The target is an RNase H type-1 domain-containing protein from Triticinae.

Target sequence: MVNVDAAVFSQSQRMGIGIVIRNHLGVVLAAKRRYVNQEVNPELAEAMAMRCALEFAEEAGFQSIVVASDCETLVTKVKNVAMDRSQIGAITFDIKRGASKFVSCLFTNINRSCNEAAHVLARSSEHDCGSCWFNVVPDVIRTIICNEQSLIE

Starting minibinder sequence: SARKAREVIRMYLEMDDEKIGDFVRFLANTYTIKEIEEFMEAAKKMKSAHHGAYLLAILEQALIERKAQ

This is the structural model for those sequences.
Amino acid sequence: MVNVDAAVFSQSQRMGIGIVIRNHLGVVLAAKRRYVNQEVNPELAEAMAMRCALEFAEEAGFQSIVVASDCETLVTKVKNVAMDRSQIGAITFDIKRGASKFVSCLFTNINRSCNEAAHVLARSSEHDCGSCWFNVVPDVIRTIICNEQSLIE
Amino acid sequence: SARKAREVIRMYLEMDDEKIGDFVRFLANTYTIKEIEEFMEAAKKMKSAHHGAYLLAILEQALIERKAQ
């Protein structure tokens, strides 16, 4: 499962991206944090984060993924076949094109309380610049991941 | 159908992560629309939010494929 979230930093006019990839048993396989020198509305920020998540998952060699977002309107738009020529439509087009590179790529909406790890990782980008983690849990989300794992086990 | 829902959950827990598409196709070819909808309600009630969301995504796609038949 690819959990993705964006954070908007209104005071600095920037945004952060948080991506956490776990297998279906909840083991963290990869994570990415990115700081972006651009402020956009929250829905557009979530779309940019989701595009980044697909690129990261592909580069990391995943072939079958479930992309989970707490932005219901974005998930609906990405699953819709209709073309959208707005600014967000250009990003959702890139997301749909990126999804076609996978053997299987599913999209699902989740509650914000179920996306806390991705949110905290995104928020942490304001003070720590972008990083990638492979087969290790980023320290900043370790407690959240441990708590979620206890509910899995 | 609670017995069938428990069996589907067990198959999900034993699933190969690289074979999500095969599991979707199996569910779409094996169960009725009503049964898949019942399994979706069971997935929403799983103790693990991670398992619930993961299985729900699989079942939603299985429902789409079943309805297209």
């Amino acid at each position: 499962m690819v959990n993705v979230d964006a954070a908007v930093f209104s005071q600095s006019q920037r945004m952060g991206i948080g991506i956490v990839i776990r297998n279906h048993l909840g083991v963290v396989l990869a994570a990415k944090r990115r700081y972006v020198n651009q402020e956009v509305n929250p829905e557009l920020a979530e779309a940019m984060a989701m595009r980044c998540a697909l690129e990261f998952a592909e580069e990391a060699g995943f072939q079958s993924i479930v992309v989970a977002s707490d932005c219901e309107t974005l998930v609906t738009k990405v699953k819709n076949v209709a073309m959208d020529r707005s600014q967000i439509g250009a990003i959702t087009f890139d997301i749909k094109r990126g999804a076609s590179k996978f053997v299987s790529c599913l999209f699902t909406n989740i509650n914000r309380s179920c996306n806390e790890a991705a949110h905290v990782l995104a928020r942490s980008s304001e003070h720590d610049c972008g990083s990638c983690w492979f087969n290790v849990v980023p320290d900043v989300i370790r407690t959240i991941i441990c708590n979620e794992q206890s509910l899995i086990e | 159908s609670a017995r069938k829902a428990r069996e589907v959950i067990r198959m999900y827990l034993e699933m190969d992560d690289e074979k999500i598409g095969d599991f979707v196709r199996f569910l779409a070819n094996t169960y009725t629309i009503k049964e898949i909808e019942e399994f979706m309600e069971a997935a929403k009630k799983m103790k693990s939010a991670h398992h619930g969301a993961y299985l729900l995504a699989i079942l939603e796609q299985a429902l789409i494929e079943r309805k297209a038949q």

Every structure and effect described here is computed, and none comes from a binding measurement.

What do M15→L and H50→S do to the starting binder, our initial working design? Its loop residue M15 rests against target H24 and bonds to it through the binder backbone. H50, in helix 4, contacts target M1, H24, G26 and I152 and hydrogen-bonds to the backbone of N23 and H24.

Prediction: The mutant ranks far lower and cannot be placed reliably on the target. Serine may be too small to replace the histidine ring, though the paired edits obscure the cause.

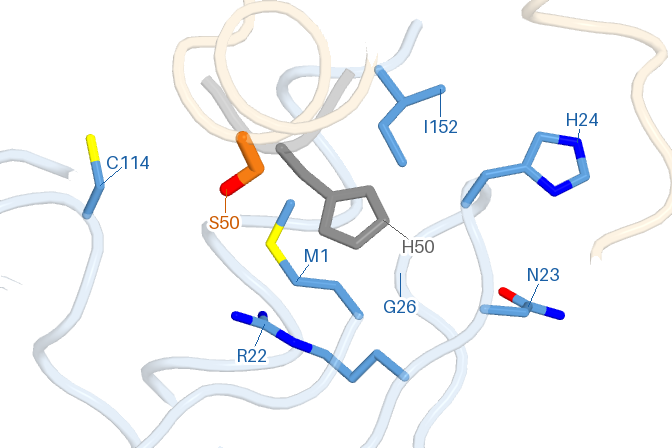
H50→S beside target M1, N23, H24 and G26, with the old side chain gray, the new one orange and target residues blue. Only one of the repeated predictions is pictured each time, with dashes for its possible hydrogen bonds; some don't hold up in repeat predictions, and the text doesn't count them.

How does the binder respond to E18→Q with I58→M? The backbone of loop residue E18 hydrogen-bonds to target S64, while I58 in helix 4 only grazes target L106.

Prediction: It is predicted to bind much worse. Q18 makes no lasting contact, and M58 merely brushes target V66 and L106. Binder Y12, L13 and M15 lose contacts with target H24, which may outweigh gains elsewhere.

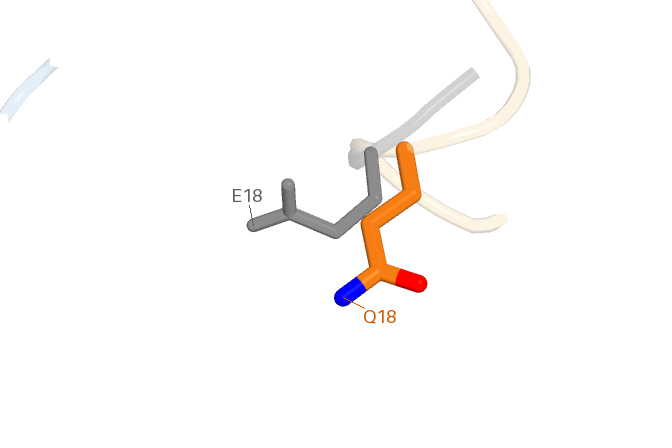
E18→Q, with the old binder laid onto the new pose.

What if binder E18, with its backbone bond to target S64, reverses its charge through E18→R?

Prediction: The rank is about the same, so E18 stays. R18 keeps the bond, which suggests that backbone placement matters more here than charge.

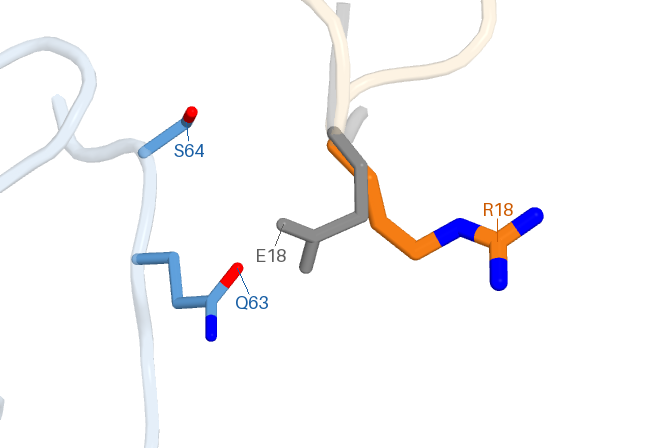
E18→R beside target Q63 and S64.

What does M15→L do alone, where the binder's methionine lies against target H24 and its backbone bonds to that residue?

Prediction: The modelled interaction gets weaker. Leucine keeps both the packing and the bond, so the contacts do not explain the drop.

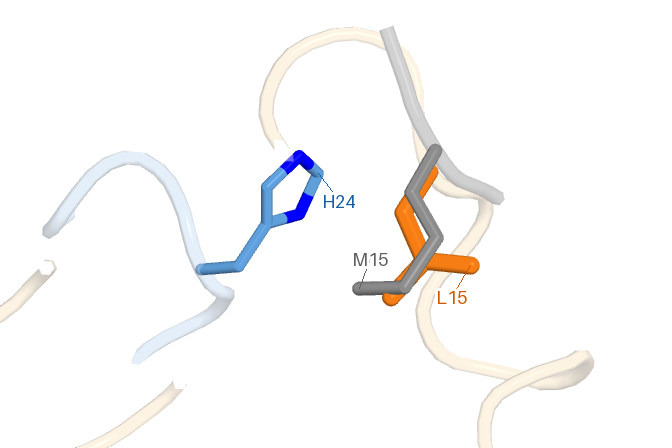
M15→L beside target H24.

How do S48→I and Y54→L fare together? Binder S48, in a loop, touches target I152, and Y54 in helix 4 lies against target M1, H24 and V66.

Prediction: This mutant is a poorer predicted binder. I48 adds contact with target L151, and L54 keeps the tyrosine's partners. However, binder H50 loses its hold on target H24 while gaining R22, and binder I20 leaves target S64. These rearrangements may be the cost, and either edit could cause them.

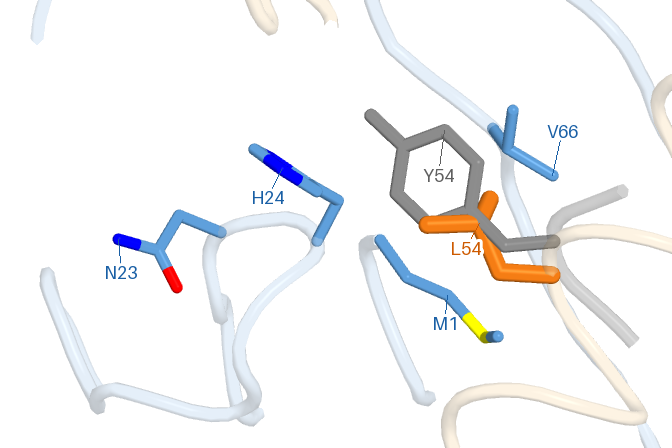
Y54→L among target M1, N23, H24 and V66.

What follows from L13→S with V24→K? Binder L13, in helix 1, bonds through its backbone to target H24, and V24 in helix 2 just reaches target L106.

Prediction: The mutant is far inferior by the score, and no dependable binding arrangement emerges. Both edits replace hydrophobic side chains that have little direct contact with the target, so they may disturb the binder's own packing.

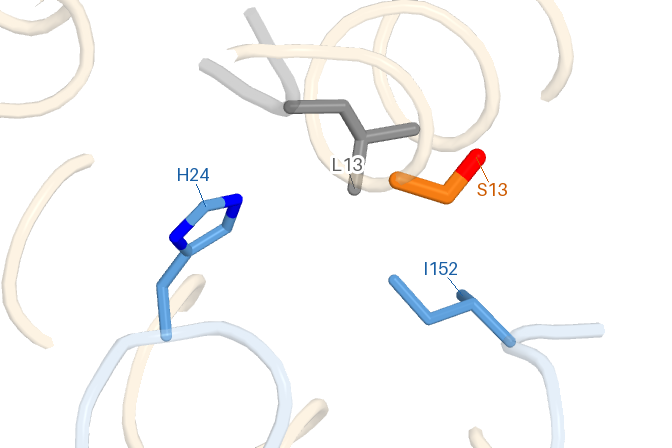
L13→S near target H24 and I152.

What happens with A57→I and Q61→M in binder helix 4? A57 sits against target T108 and Q61 against target L106, both on a strand.

Prediction: The modelled interaction gets much weaker. I57 touches target V66 and T108 and M61 keeps L106, but the binder shifts. Despite new bonds elsewhere, its L13 and E18 lose their backbone bonds to target H24 and S64. Extra bulk against the strands may lever it out of place.

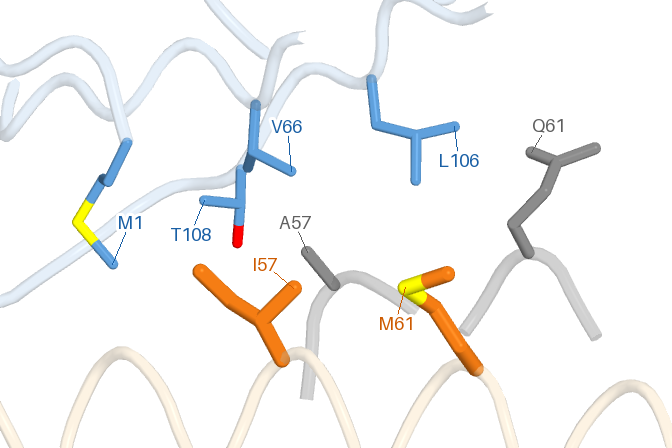
A57→I and Q61→M facing target M1, V66, L106 and T108.

How does the same helix take Y54→W with A57→K? Binder Y54 contacts target M1, H24 and V66, and A57 meets target T108.

Prediction: The mutant ranks much lower, with a placement too uncertain for contacts to be read. Both side chains grow, so crowding is plausible, but neither edit is isolated.

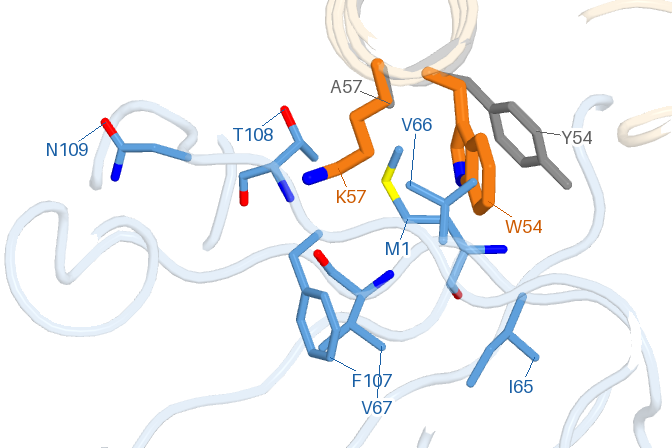
Y54→W and A57→K laid onto the working design's pose, near target M1, V66 and T108.

What is the effect of D17→A with H50→F? Binder loop residue D17 touches target N23 and H24 and hydrogen-bonds to H24, while H50 bonds to the backbone of both and lies among M1, H24, G26 and I152.

Prediction: Predicted binding is essentially unchanged, and neither edit is kept. A17 only skims target H24 and S64. F50 loses the histidine's bonds but retains its packing and adds target R22. The larger ring may make up for the missing polar contacts.

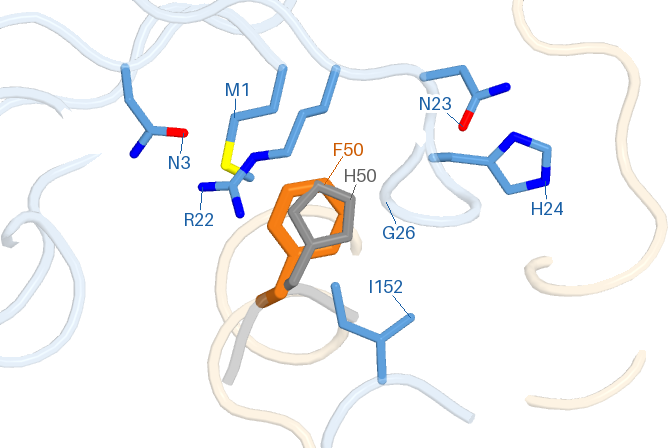
H50→F among target M1, R22, H24, G26 and I152.

Where does H51→Y with Y54→L rank? In binder helix 4, H51 bonds to the backbone of target H24 and touches L25 and I152, while Y54 meets target M1, H24 and V66.

Prediction: It ranks lower. L54 keeps those partners, but Y51 makes only glancing contact with target H24 and L151. As in the earlier mutant with L54, binder H50 loses its bond to target H24 and binder I20 leaves target S64. That hints at a positioning role for the Y54 ring, without isolating it.

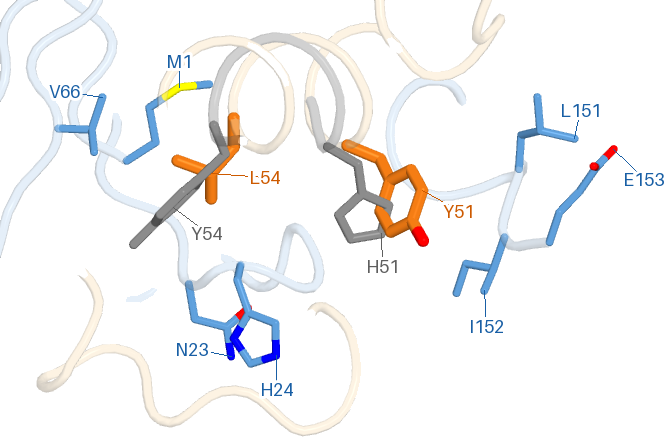
Y54→L and H51→Y near target M1, H24, V66, L151 and I152.

What does an aromatic ring, M15→Y, do where the binder's methionine has packing and a backbone bond with target H24?

Prediction: The mutant is predicted to bind worse. Y15 still leans on H24, but the bond is gone. That loss is at most a partial explanation, since leucine keeps the bond and also ranks lower.

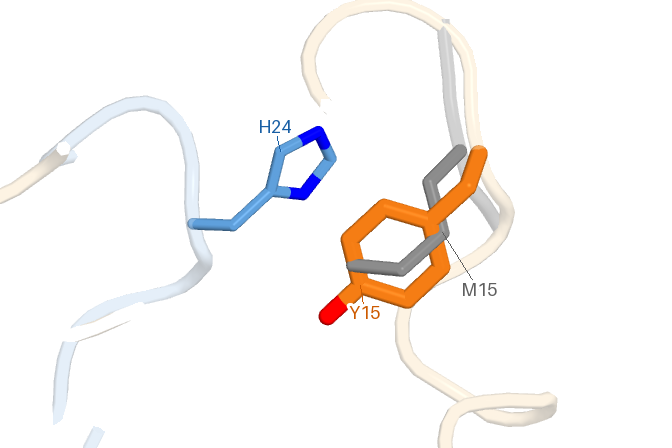
M15→Y beside target H24.

What about H50→Y alone? The binder's histidine lies among target M1, H24, G26 and I152, bonding to the backbone of N23 and H24.

Prediction: The mutant is a better predicted binder and becomes the working design. Y50 nestles against target M1, R22, H24 and G26 and hydrogen-bonds to the backbone of M1, R22 and N23. Tyrosine probably suits this site because it combines a ring like phenylalanine's with a hydroxyl for exposed backbone groups. The gain comes despite the loss of a salt bridge between binder E60 and target K79.

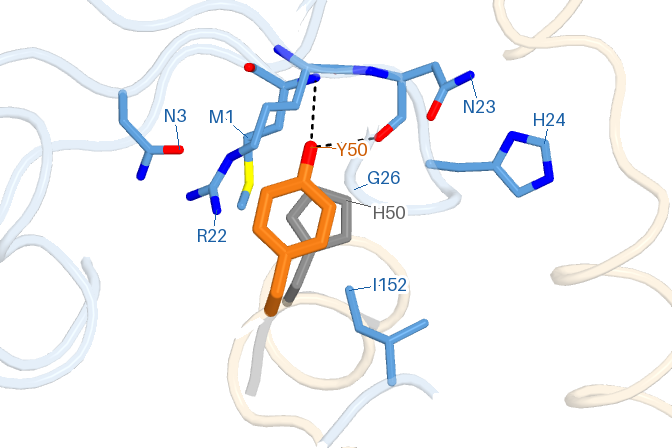
H50→Y among target M1, R22, N23, H24 and G26.

With Y50 in place, what do L13→M and H51→Q bring? Binder L13 bonds through its backbone to target H24, while H51 bonds to the backbone of H24 and touches target I152.

Prediction: The modelled interaction gets stronger, and both edits join the working design. M13 keeps its backbone bond. Q51 still touches target I152 but bonds to the backbone of L25 instead, and binder Y54 gains contact with target N23. Flexible glutamine may fit this target loop better, although the methionine could also be responsible.

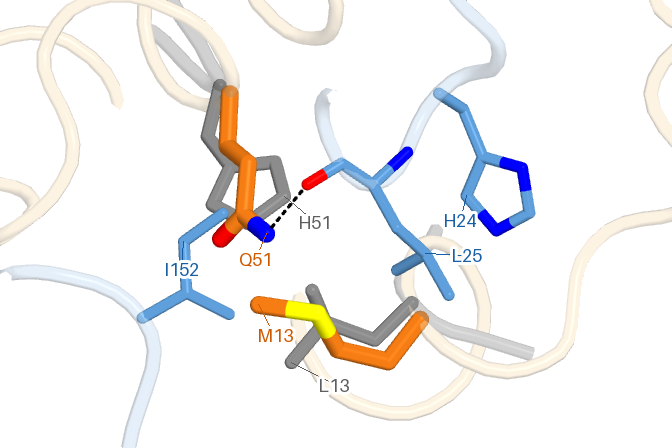
H51→Q and L13→M near target H24, L25 and I152.

How does this working design respond to M15→F? Its methionine still has packing and a backbone bond with target H24.

Prediction: The two are about level by the score, so M15 stays. F15 touches H24 without the bond, and binder I20 gains contact with target L106, which may compensate.

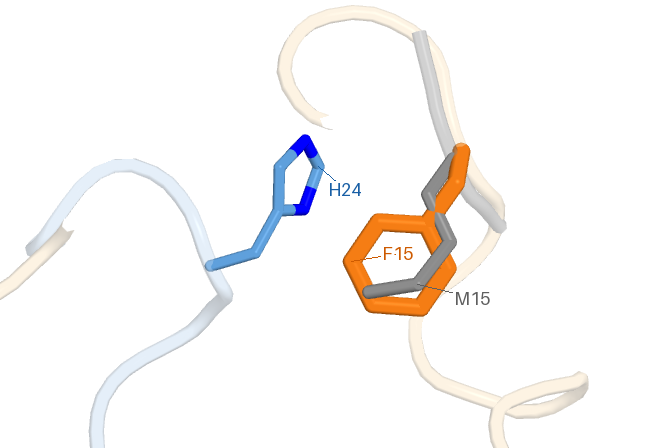
M15→F beside target H24.

What does M15→L do alongside M13, Y50 and Q51, again replacing the binder methionine that contacts and bonds to target H24?

Prediction: The rank hardly moves, and the edit is set aside. L15 keeps both contacts. The same edit ranks lower in the starting binder, so its effect appears to depend on the surrounding sequence.

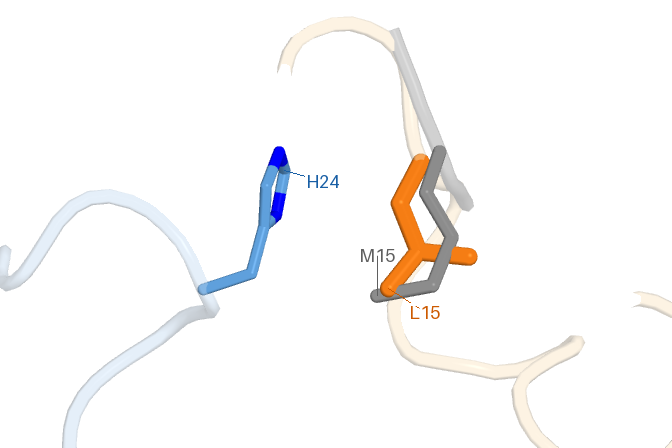
M15→L in the updated binder, beside target H24.

What comes of E18→G with Y50→R? Binder E18 now bonds to the backbone of target Q63 and S64, besides its own backbone bond to S64. Y50 has its packing and hydrogen bonds around target M1, R22, N23, H24 and G26.

Prediction: This is a far poorer predicted binder. G18 keeps only its own backbone bond. R50 bonds to the backbone of target N23 and H24, but gives up most of the ring's packing and puts a positive charge close to target R22. Repulsion is a likely contributor, and glycine may also loosen the binder's loop.

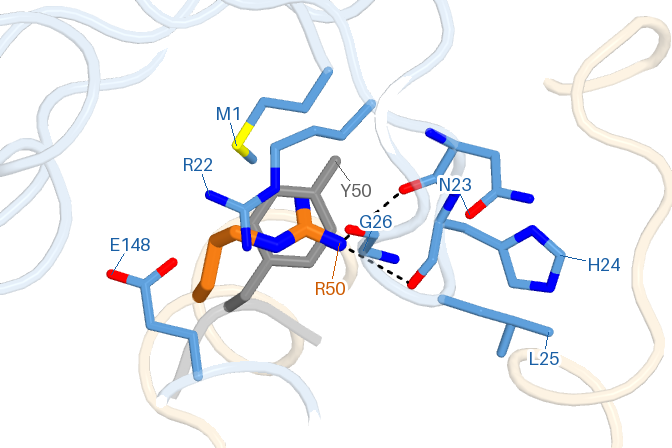
Y50→R among target M1, R22, N23, H24 and G26.

What does shortening an acidic side chain, E60→D, do in binder helix 4, where E60 now only brushes target T108?

Prediction: The modelled interaction is about as strong as before, and E60 is retained. D60 forms a salt bridge with target K79. Such a pair may add little because water competes for both charges.

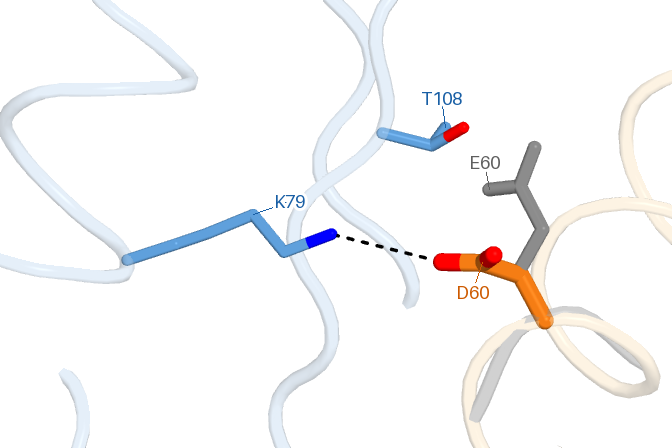
E60→D near target K79 and T108.

How does M15→H compare, putting a polar ring where the binder's methionine touches target H24 and makes a backbone bond to it?

Prediction: It ranks about the same and is not carried forward. H15 keeps the packing but loses the bond. Binder S48 and Q51 gain contacts while Y12, Y50 and Y54 give some up, and these changes may cancel.

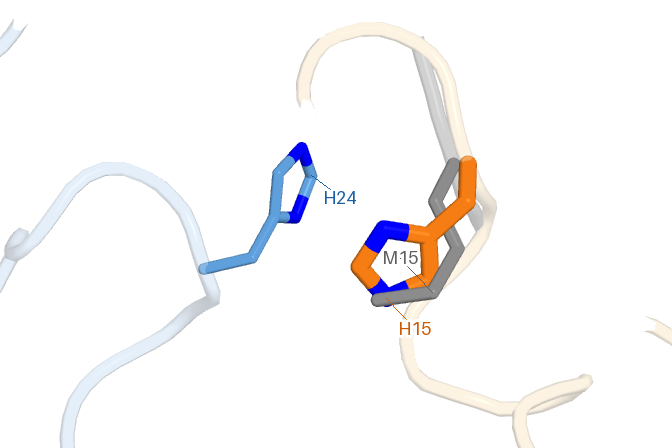
M15→H beside target H24.

The best design overall carries L13→M, H50→Y and H51→Q. It is predicted to bind far better than the start, and its interface is modelled with confidence.

Final sequence: SARKAREVIRMYMEMDDEKIGDFVRFLANTYTIKEIEEFMEAAKKMKSAYQGAYLLAILEQALIERKAQ

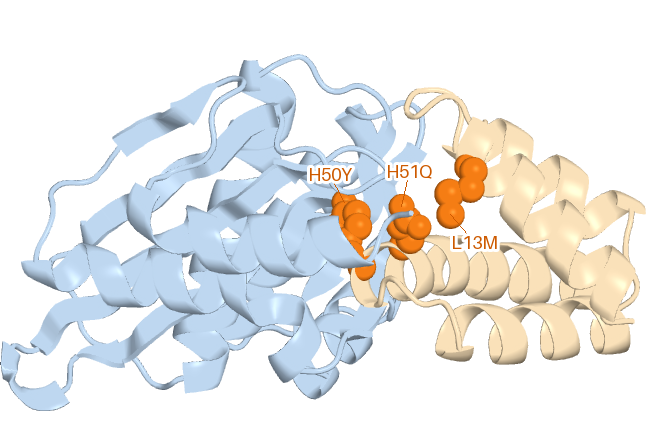
The final complex, with the target pale blue, the binder pale orange and the side chains that differ from the start as orange spheres.

The predictions favor a binder that surrounds the target loop from N23 to G26, especially H24. The clearest preference is for tyrosine at binder position 50, offering a ring for packing and a hydroxyl for the target backbone. Mutants with serine or arginine there rank far lower, though each carries another edit. Nearby, the favored design has an aromatic Y54 against target M1, N23, H24 and V66, and a polar Q51 bonding to target L25, with Q51 and M13 supported only as a pair.

Binder Y12, M13, M15 and D17 also hold target H24, largely through bonds involving backbone atoms. A hydrophobic residue appears to suit position 13. Position 15 tolerates several side chains once M13, Y50 and Q51 are present, but none tried outranks methionine. At position 18, the backbone bond to target S64 seems more important than charge.

Against the target strands, the predictions favor keeping hydrophobic I20 by target S64 and I65, small A57 by T108, and Q61 by L106. On the evidence of paired edits, they discourage bulk at binder position 57, polar replacements at 13 and 24, and positive charge beside target R22. A salt bridge to target K79 brings no clear predicted benefit.